Interviewer: The target is a mobilization protein from Brucellaceae: MASSKQQAERLRKQRERQKEYRDRMRAERKPTRDDVARVFLHFMIAKAMKSGNQDGMEKLIDLLLDGLADQGFDKDASLDVIDDLIDR

The starting nanobody, numbered sequentially like the target, is: QVQLQESGGGLEQAGDSLRLSCAASGLTFSTYNMGWFRQAPGKEREFVAYIISDGDFTYYTNSVKGRFTISRDNAKNTVYLQMNSLKPEDTAVYYCARVRHFLRSDRIDAADYWGQGTQVTVSS

Computed backbone of the complex, before any changes:
Amino acid sequence: MASSKQQAERLRKQRERQKEYRDRMRAERKPTRDDVARVFLHFMIAKAMKSGNQDGMEKLIDLLLDGLADQGFDKDASLDVIDDLIDR
Amino acid sequence: QVQLQESGGGLEQAGDSLRLSCAASGLTFSTYNMGWFRQAPGKEREFVAYIISDGDFTYYTNSVKGRFTISRDNAKNTVYLQMNSLKPEDTAVYYCARVRHFLRSDRIDAADYWGQGTQVTVSS
């Protein structure tokens, strides 16, 4: 009884702290890590495309494929996603 | 929608140059990524060259890199393929298309709006 009540109170306070964090981030117009990563990815793709350098683009794609393969992603599926990012 | 018509093919000798044109009809041509593909007798159609919609990026298959140049004139709704130092292995029907997947050019849906093709024959 007291143990279950104490656990419920801890969970409530944890959820409340998480909500306060999210509200503060929105109010401060602070990006998440994922927001920064998305912006950086679009920038890197655009810069590689703007350079007109085929060799540079191939090296970027190879690095992406190697990193994705290390995380267990399929090569062909990864190329499909990269094609979608390049297809404006 | 766009409709594509290739022209400029012909019979050439090894070492010669030839320029292909691809005329597009349609108001949205300037938003399309475009490419050239070719199909030799008894072979599957293969990717040759790619150009992004604004012209700032081009990409070539290794066998033509340094010899072929793709370009576009969006005011004329036209894509070009300048083919220099022609070789007998360049003999094929050349097709212009909109490209959706140039990294996965093996996909059946990698390109669409295919033109009718123009024959290029290179004799030794």

Designer: All structures and binding outcomes here come from prediction, not measurement.

Interviewer: Will p.Tyr59Ile, in the binder's CDR2, let it engage the target more strongly?

Designer: No, less strongly, by prediction. Tyr59 lies against the target's Gln54 and Glu58 and hydrogen-bonds to Glu58. Isoleucine offers neither ring nor hydroxyl, and no reliable pose emerges, so either could matter. The starting design remains the reference, the best so far.

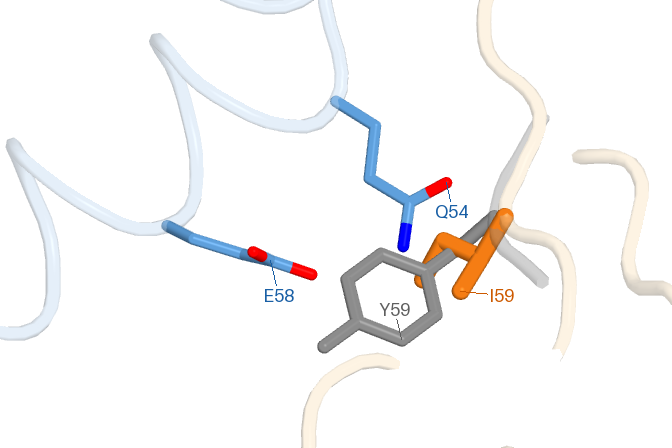
p.Tyr59Ile, with the old side chain gray, the new one orange, and target residues Gln54 and Glu58 blue. The close-ups each come from a single predicted structure, whose polar contacts are dashed; the text goes by what most predictions agree on, which may be fewer bonds.

Interviewer: Is predicted binding gained or reduced with p.Ile52Lys/p.Tyr59Phe/p.Asp106Arg?

Designer: Gained, and this becomes the reference. In CDR2, Ile52 rested on the target's Met49, whereas Lys52 lies against Asp87 and hydrogen-bonds to the backbone of Ile86 and Arg88. Phe59 keeps the packing on Gln54 and Glu58 without the hydrogen bond. In CDR3, Asp106 had no lasting partner, but Arg106 forms a salt bridge with Glu58.

The pose shifts too: the binder's Arg107 trades the target's Asp80 for Glu58 and Asp62, and its Ile108 replaces Arg104 against the target's Leu79. Added positive charge plausibly suits this acidic surface, though no single mutation can take the credit.

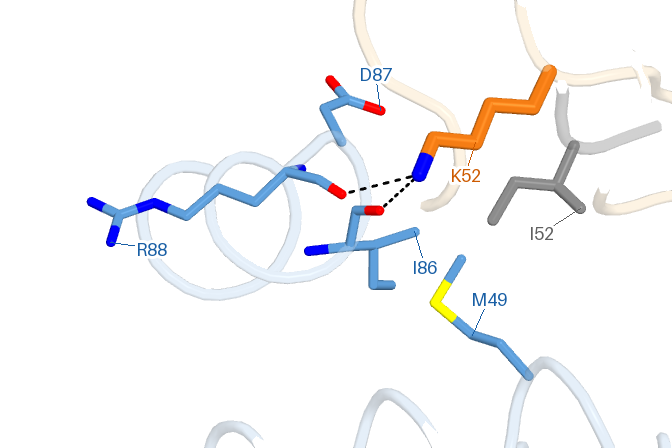
p.Ile52Lys with target residues Met49, Ile86, Asp87 and Arg88.

Interviewer: Is p.Leu103Val expected to be harmful or helpful?

Designer: Very harmful, apparently. Leu103, in CDR3, nestles among the target's Ile61, Leu79, Ile82 and Ile86, while touching Asp83 and bonding to it through the backbone. With valine, docking is uncertain. Shorter and branched close to the backbone, it probably fills that hydrophobic patch poorly.

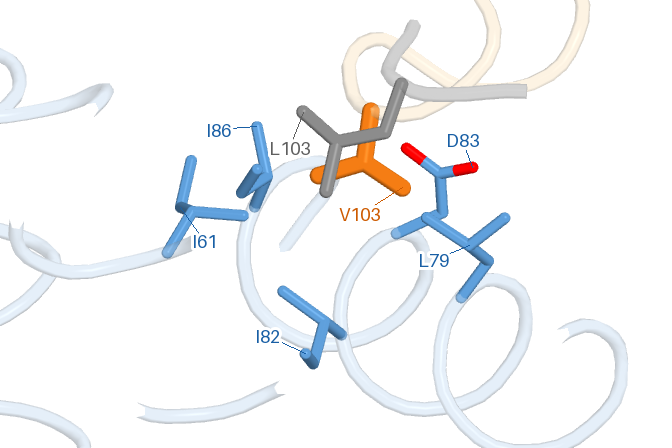
p.Leu103Val laid onto the earlier pose, with target residues Ile61, Leu79, Ile82, Asp83 and Ile86.

Interviewer: Does p.Ile108Leu strengthen how the binder holds onto the target?

Designer: Yes, it strengthens predicted binding, and we carry it forward. Ile108 touched the target's Leu79, while Leu108 has no consistent contact. The neighboring Arg107 gains a hydrogen bond to the backbone of the target's Glu58, so the benefit may be indirect, through how CDR3 settles.

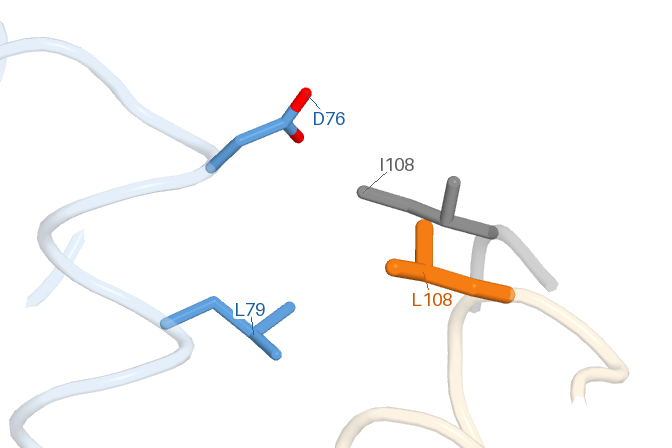
p.Ile108Leu with target residues Asp76 and Leu79.

Interviewer: Will p.Thr58Leu/p.His101Tyr give stronger engagement?

Designer: No, much weaker in the prediction. Thr58, in CDR2, only grazes the target's Gln54. His101, in CDR3, sits against Asp83 and hydrogen-bonds to Asp87. Both replacements are bulkier, but without a dependable pose I can't separate their effects.

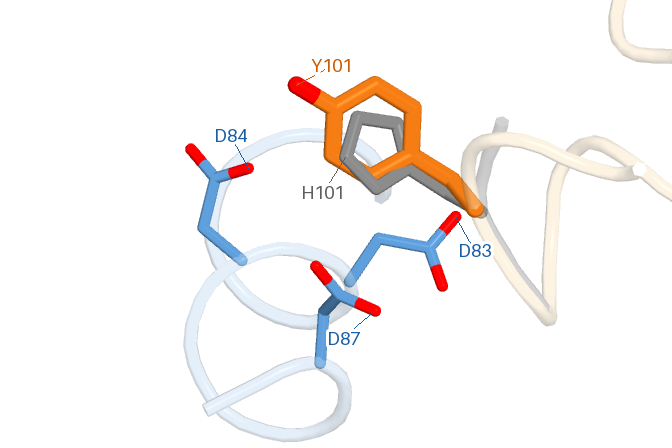
p.His101Tyr with target residues Asp83, Asp84 and Asp87.

Interviewer: Is binding gained or reduced with p.Val99Gly/p.His101Tyr?

Designer: Greatly reduced, as modelled, with no convincing complex. Val99 has no regular target contact, though glycine could loosen the base of CDR3. The histidine that bonds to the target's Asp87 is also replaced again, so either mutation could be responsible.

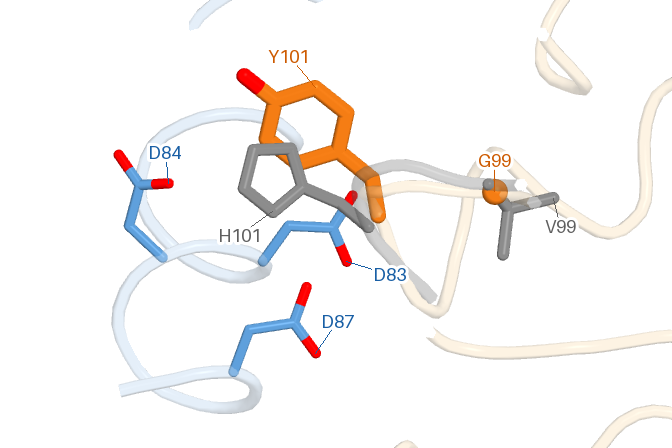
p.Val99Gly/p.His101Tyr with target residues Asp83, Asp84 and Asp87.

Interviewer: Is p.Phe57Thr/p.Phe59Leu/p.Arg107Pro harmful or helpful?

Designer: Severely harmful, the prediction suggests. Phe57 covers the target's Met49 and Met57, Phe59 covers Gln54 and Glu58, and Arg107 pairs with Glu58 and Asp62. This step removes both rings and the charge, and proline constrains the loop. Any of these could explain why the binder finds no clear position.

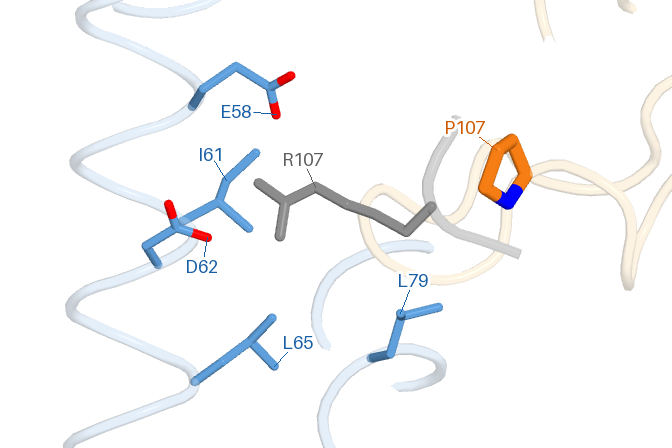
p.Arg107Pro laid onto the earlier pose, with target residues Glu58, Ile61, Asp62, Leu65 and Leu79.

Interviewer: Does p.His101Tyr by itself strengthen the hold?

Designer: No, computed binding gets much weaker. His101's contacts with the target's Asp83 and Asp87 give way to an unresolved pose. The mutation alone is enough to upset this reference, although the contacts don't show why: tyrosine can also pack and donate a hydrogen bond.

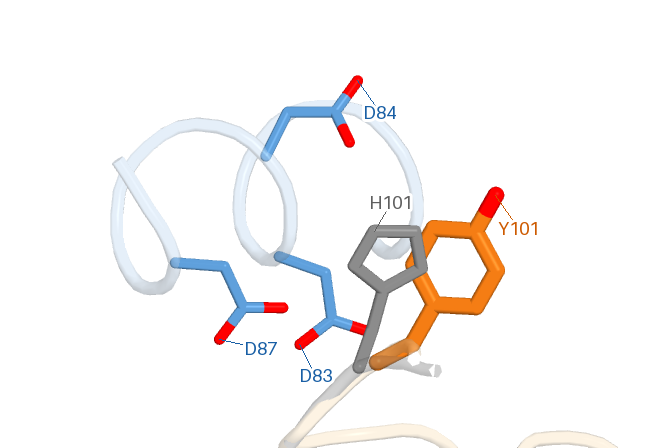
p.His101Tyr with target residues Asp83, Asp84 and Asp87.

Interviewer: Will p.His101Tyr/p.Ala110Ser let the binder engage more strongly?

Designer: No, far less strongly, by prediction. Ala110, in CDR3, makes no persistent target contact, and serine there doesn't offset the tyrosine. The binder's placement is again uncertain.

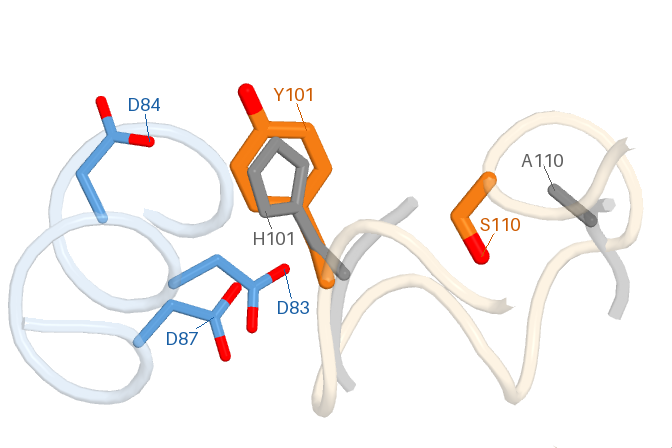
p.His101Tyr/p.Ala110Ser with target residues Asp83, Asp84 and Asp87.

Interviewer: Is binding gained or reduced with p.Phe57Tyr/p.Phe59Tyr?

Designer: Sharply reduced in the model, with no trustworthy pose. Each ring gains only a hydroxyl. Tyr59 fitted against the target's Gln54 and Glu58 in the starting design, so I suspect position 57, where a polar group may sit badly against the target's Met49 and Met57. This step doesn't isolate it, though.

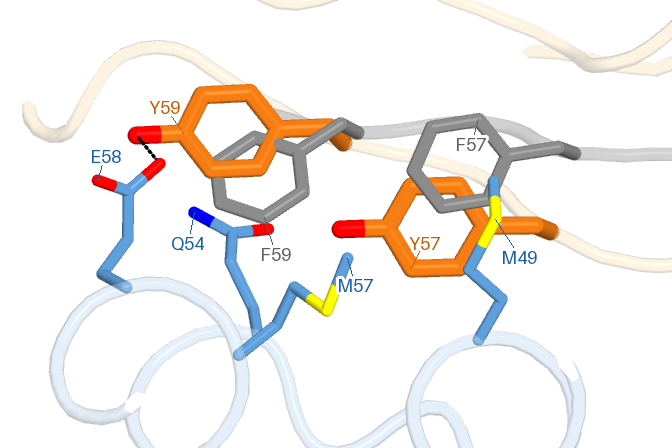
p.Phe57Tyr/p.Phe59Tyr with target residues Met49, Gln54, Met57 and Glu58.

Interviewer: Is p.His101Tyr/p.Asp109Asn harmful or helpful?

Designer: Helpful, according to the prediction, and both mutations join the reference. Where His101 touched the target's Asp83 and bonded to Asp87, Tyr101 spreads across Asp83, Asp84 and Asp87 and bonds to Asp84. The binder's Asn33, in CDR1, now hydrogen-bonds to Asp87.

Interviewer: What does position 109 contribute?

Designer: Neither residue there contacts the target consistently, yet Asn109 is all that distinguishes this from p.His101Tyr alone. Removing a negative charge may ease the approach to an acidic target, or let CDR3 accommodate the tyrosine. A mutation's value can depend on the rest of the loop.

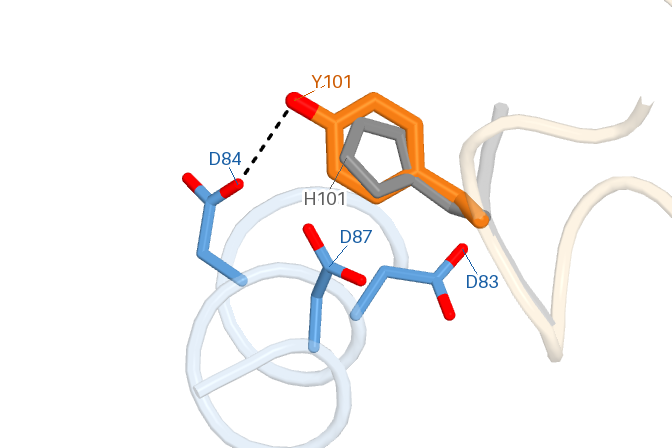
p.His101Tyr with target residues Asp83, Asp84 and Asp87.

Interviewer: Does p.Leu103Arg strengthen the binder's grip?

Designer: No, predicted binding gets far weaker, and the pose is undetermined. Despite the acids nearby, Leu103 mainly faces the target's Ile61, Leu79, Ile82 and Ile86. Burying a long, charged side chain among them is probably costly.

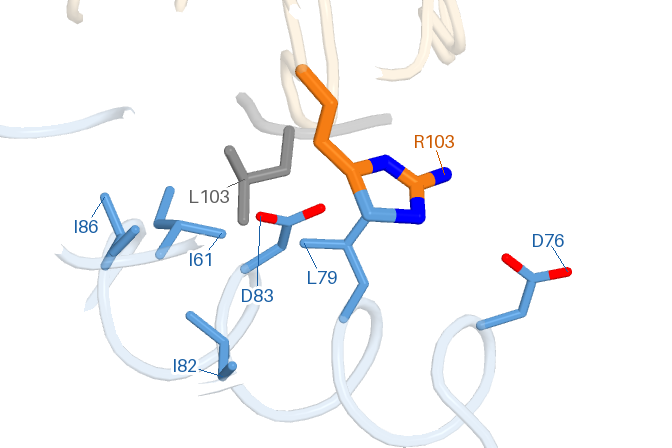
p.Leu103Arg with target residues Ile61, Asp76, Leu79, Ile82, Asp83 and Ile86.

Interviewer: Will p.Phe59Leu/p.Phe102Tyr/p.Arg106Thr make engagement stronger?

Designer: No, it is expected to be much weaker. Phe102, in CDR3, rests on the target's Met57 and Ile86, a nonpolar setting for a new hydroxyl. Leu59 lacks the ring that covered Gln54 and Glu58, and Thr106 cannot keep the salt bridge to Glu58. No credible pose remains to tell these costs apart.

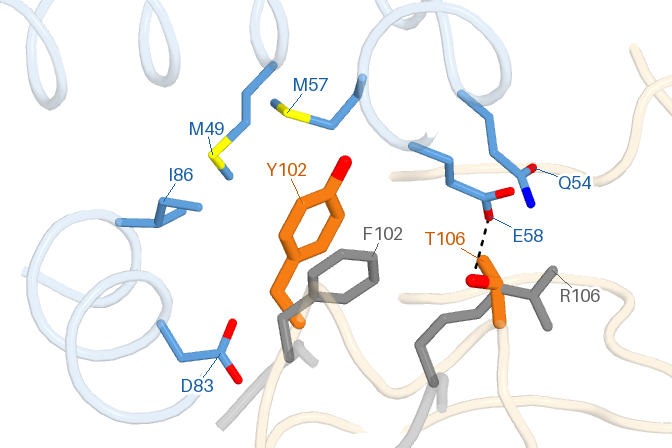
p.Phe102Tyr/p.Arg106Thr with target residues Met49, Gln54, Met57, Glu58, Asp83 and Ile86.

Interviewer: Is binding gained or reduced with p.Phe59Tyr/p.Tyr101Asp?

Designer: Heavily reduced, as computed. Tyr59 keeps its packing and regains the hydrogen bond to the target's Glu58. Asp101, however, puts negative charge beside Asp83, Asp84 and Asp87, and loses the tyrosine's bond to Asp84. The binder's Tyr50 also replaces Asn33 as Asp87's partner. Repulsion is the likeliest cause, though the mutations come together.

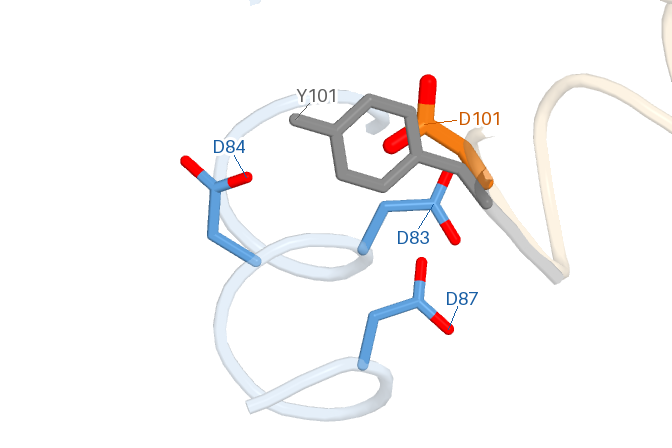
p.Tyr101Asp with target residues Asp83, Asp84 and Asp87.

Interviewer: Is p.Tyr101Trp/p.Leu103Met/p.Arg106Tyr harmful or helpful?

Designer: Very harmful, it appears from the model. Trp101 still touches the target's Asp83 and Asp84, but loses Asp87 and the bond to Asp84. Met103 keeps leucine's contacts except Ile82. Tyr106 meets Glu58 through packing and a hydrogen bond instead of a salt bridge.

The binder's Lys52 also loses the target's Asp87 and Arg88, and its Phe102 leaves Met57. These losses may together outweigh new contacts from its Lys65 to Asp55 and its Leu108 to Leu79.

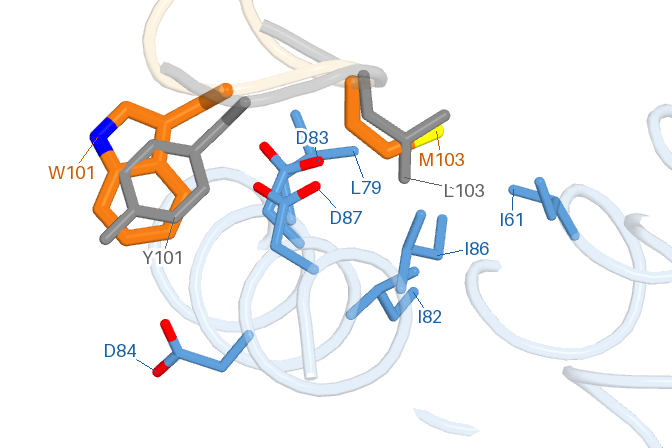
p.Tyr101Trp/p.Leu103Met with target residues Ile61, Leu79, Ile82, Asp83, Asp84, Ile86 and Asp87.

Interviewer: Does p.Arg100Phe/p.Phe102Tyr strengthen the hold?

Designer: No, modelled binding gets much weaker, with no settled pose. Arg100, in CDR3, only brushes the target's Asp87, but its charge may help from a distance. Tyr102 again brings a hydroxyl toward Met57 and Ile86. Both steps containing it fare badly, though neither tests it alone.

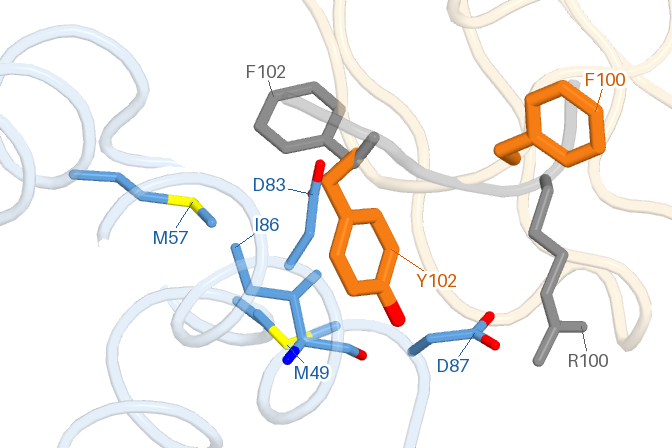
p.Arg100Phe/p.Phe102Tyr laid onto the earlier pose, with target residues Met49, Met57, Asp83, Ile86 and Asp87.

Interviewer: Will p.Asn33Asp/p.Leu103Tyr/p.Arg106Asp let it engage more strongly?

Designer: No, far less strongly in the prediction, which cannot place the binder reliably. Asn33 and Arg106 partner the target's Asp87 and Glu58, so aspartates would set acid against acid. Tyr103 also brings a large, polar-tipped ring to the hydrophobic patch. All three are plausible causes.

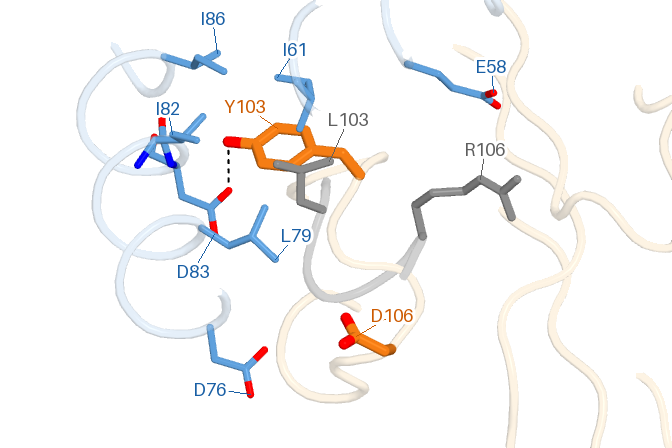
p.Leu103Tyr/p.Arg106Asp with target residues Glu58, Ile61, Asp76, Leu79, Ile82, Asp83 and Ile86.

Interviewer: Is binding gained or reduced with p.Leu103Ala?

Designer: Greatly reduced, by prediction, and the docking is again unclear. Alanine's methyl group probably cannot span the target's Ile61, Leu79, Ile82 and Ile86 as leucine does. Together with valine and arginine, it suggests that both shape and nonpolar character matter here.

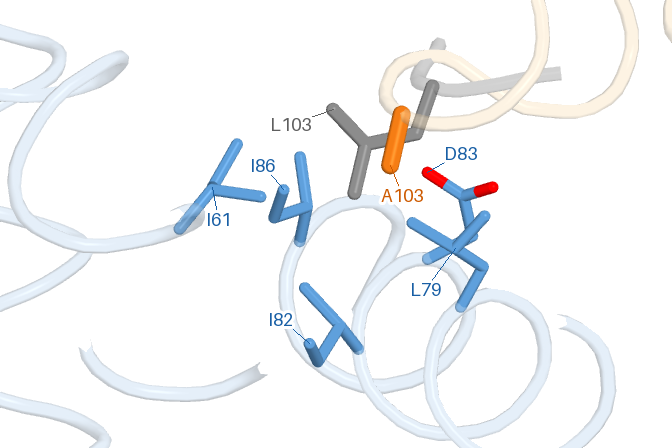
p.Leu103Ala with target residues Ile61, Leu79, Ile82, Asp83 and Ile86.

Interviewer: Which design comes out best overall?

Designer: The one carrying p.Ile52Lys/p.Tyr59Phe/p.His101Tyr/p.Asp106Arg/p.Ile108Leu/p.Asp109Asn. It is predicted to bind far better than the start, with moderate confidence in the interface. Its sequence is: QVQLQESGGGLEQAGDSLRLSCAASGLTFSTYNMGWFRQAPGKEREFVAYIKSDGDFTFYTNSVKGRFTISRDNAKNTVYLQMNSLKPEDTAVYYCARVRYFLRSRRLNAADYWGQGTQVTVSS

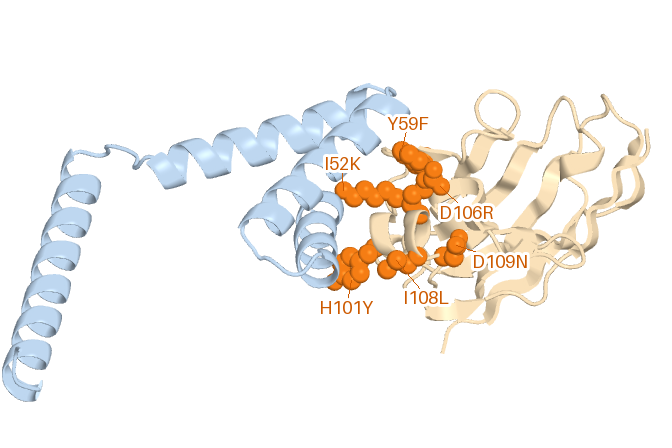
The whole final complex, with the target pale blue, the binder pale orange, and side chains that differ from the start as orange spheres.

Interviewer: What does this target want from a binder?

Designer: The predictions favor a hydrophobic center bordered by partners for the acids on the target's helices. The binder's Leu103 fills the patch around Ile61, Leu79, Ile82 and Ile86. Phenylalanines at binder positions 57 and 102 cover the target's Met49, Met57 and Ile86, and a ring at 59 lies across Gln54 and Glu58. The backbone of binder residues 102 to 104 bonds to Asp83.

Around that center, they favor positive charges and hydrogen-bond donors: the binder's Arg104 for Asp80, Arg106 and Arg107 for Glu58 and Asp62, and Lys52 and Asn33 near Asp87. Tyr101 suits the target's aspartate cluster, but only when accompanied by Asn109 in these steps, and Leu108 seems to help indirectly.

They argue against replacing Leu103, against acids facing the target's acids and, less certainly, against losing those arginines and rings or adding hydroxyls at binder positions 57 and 102.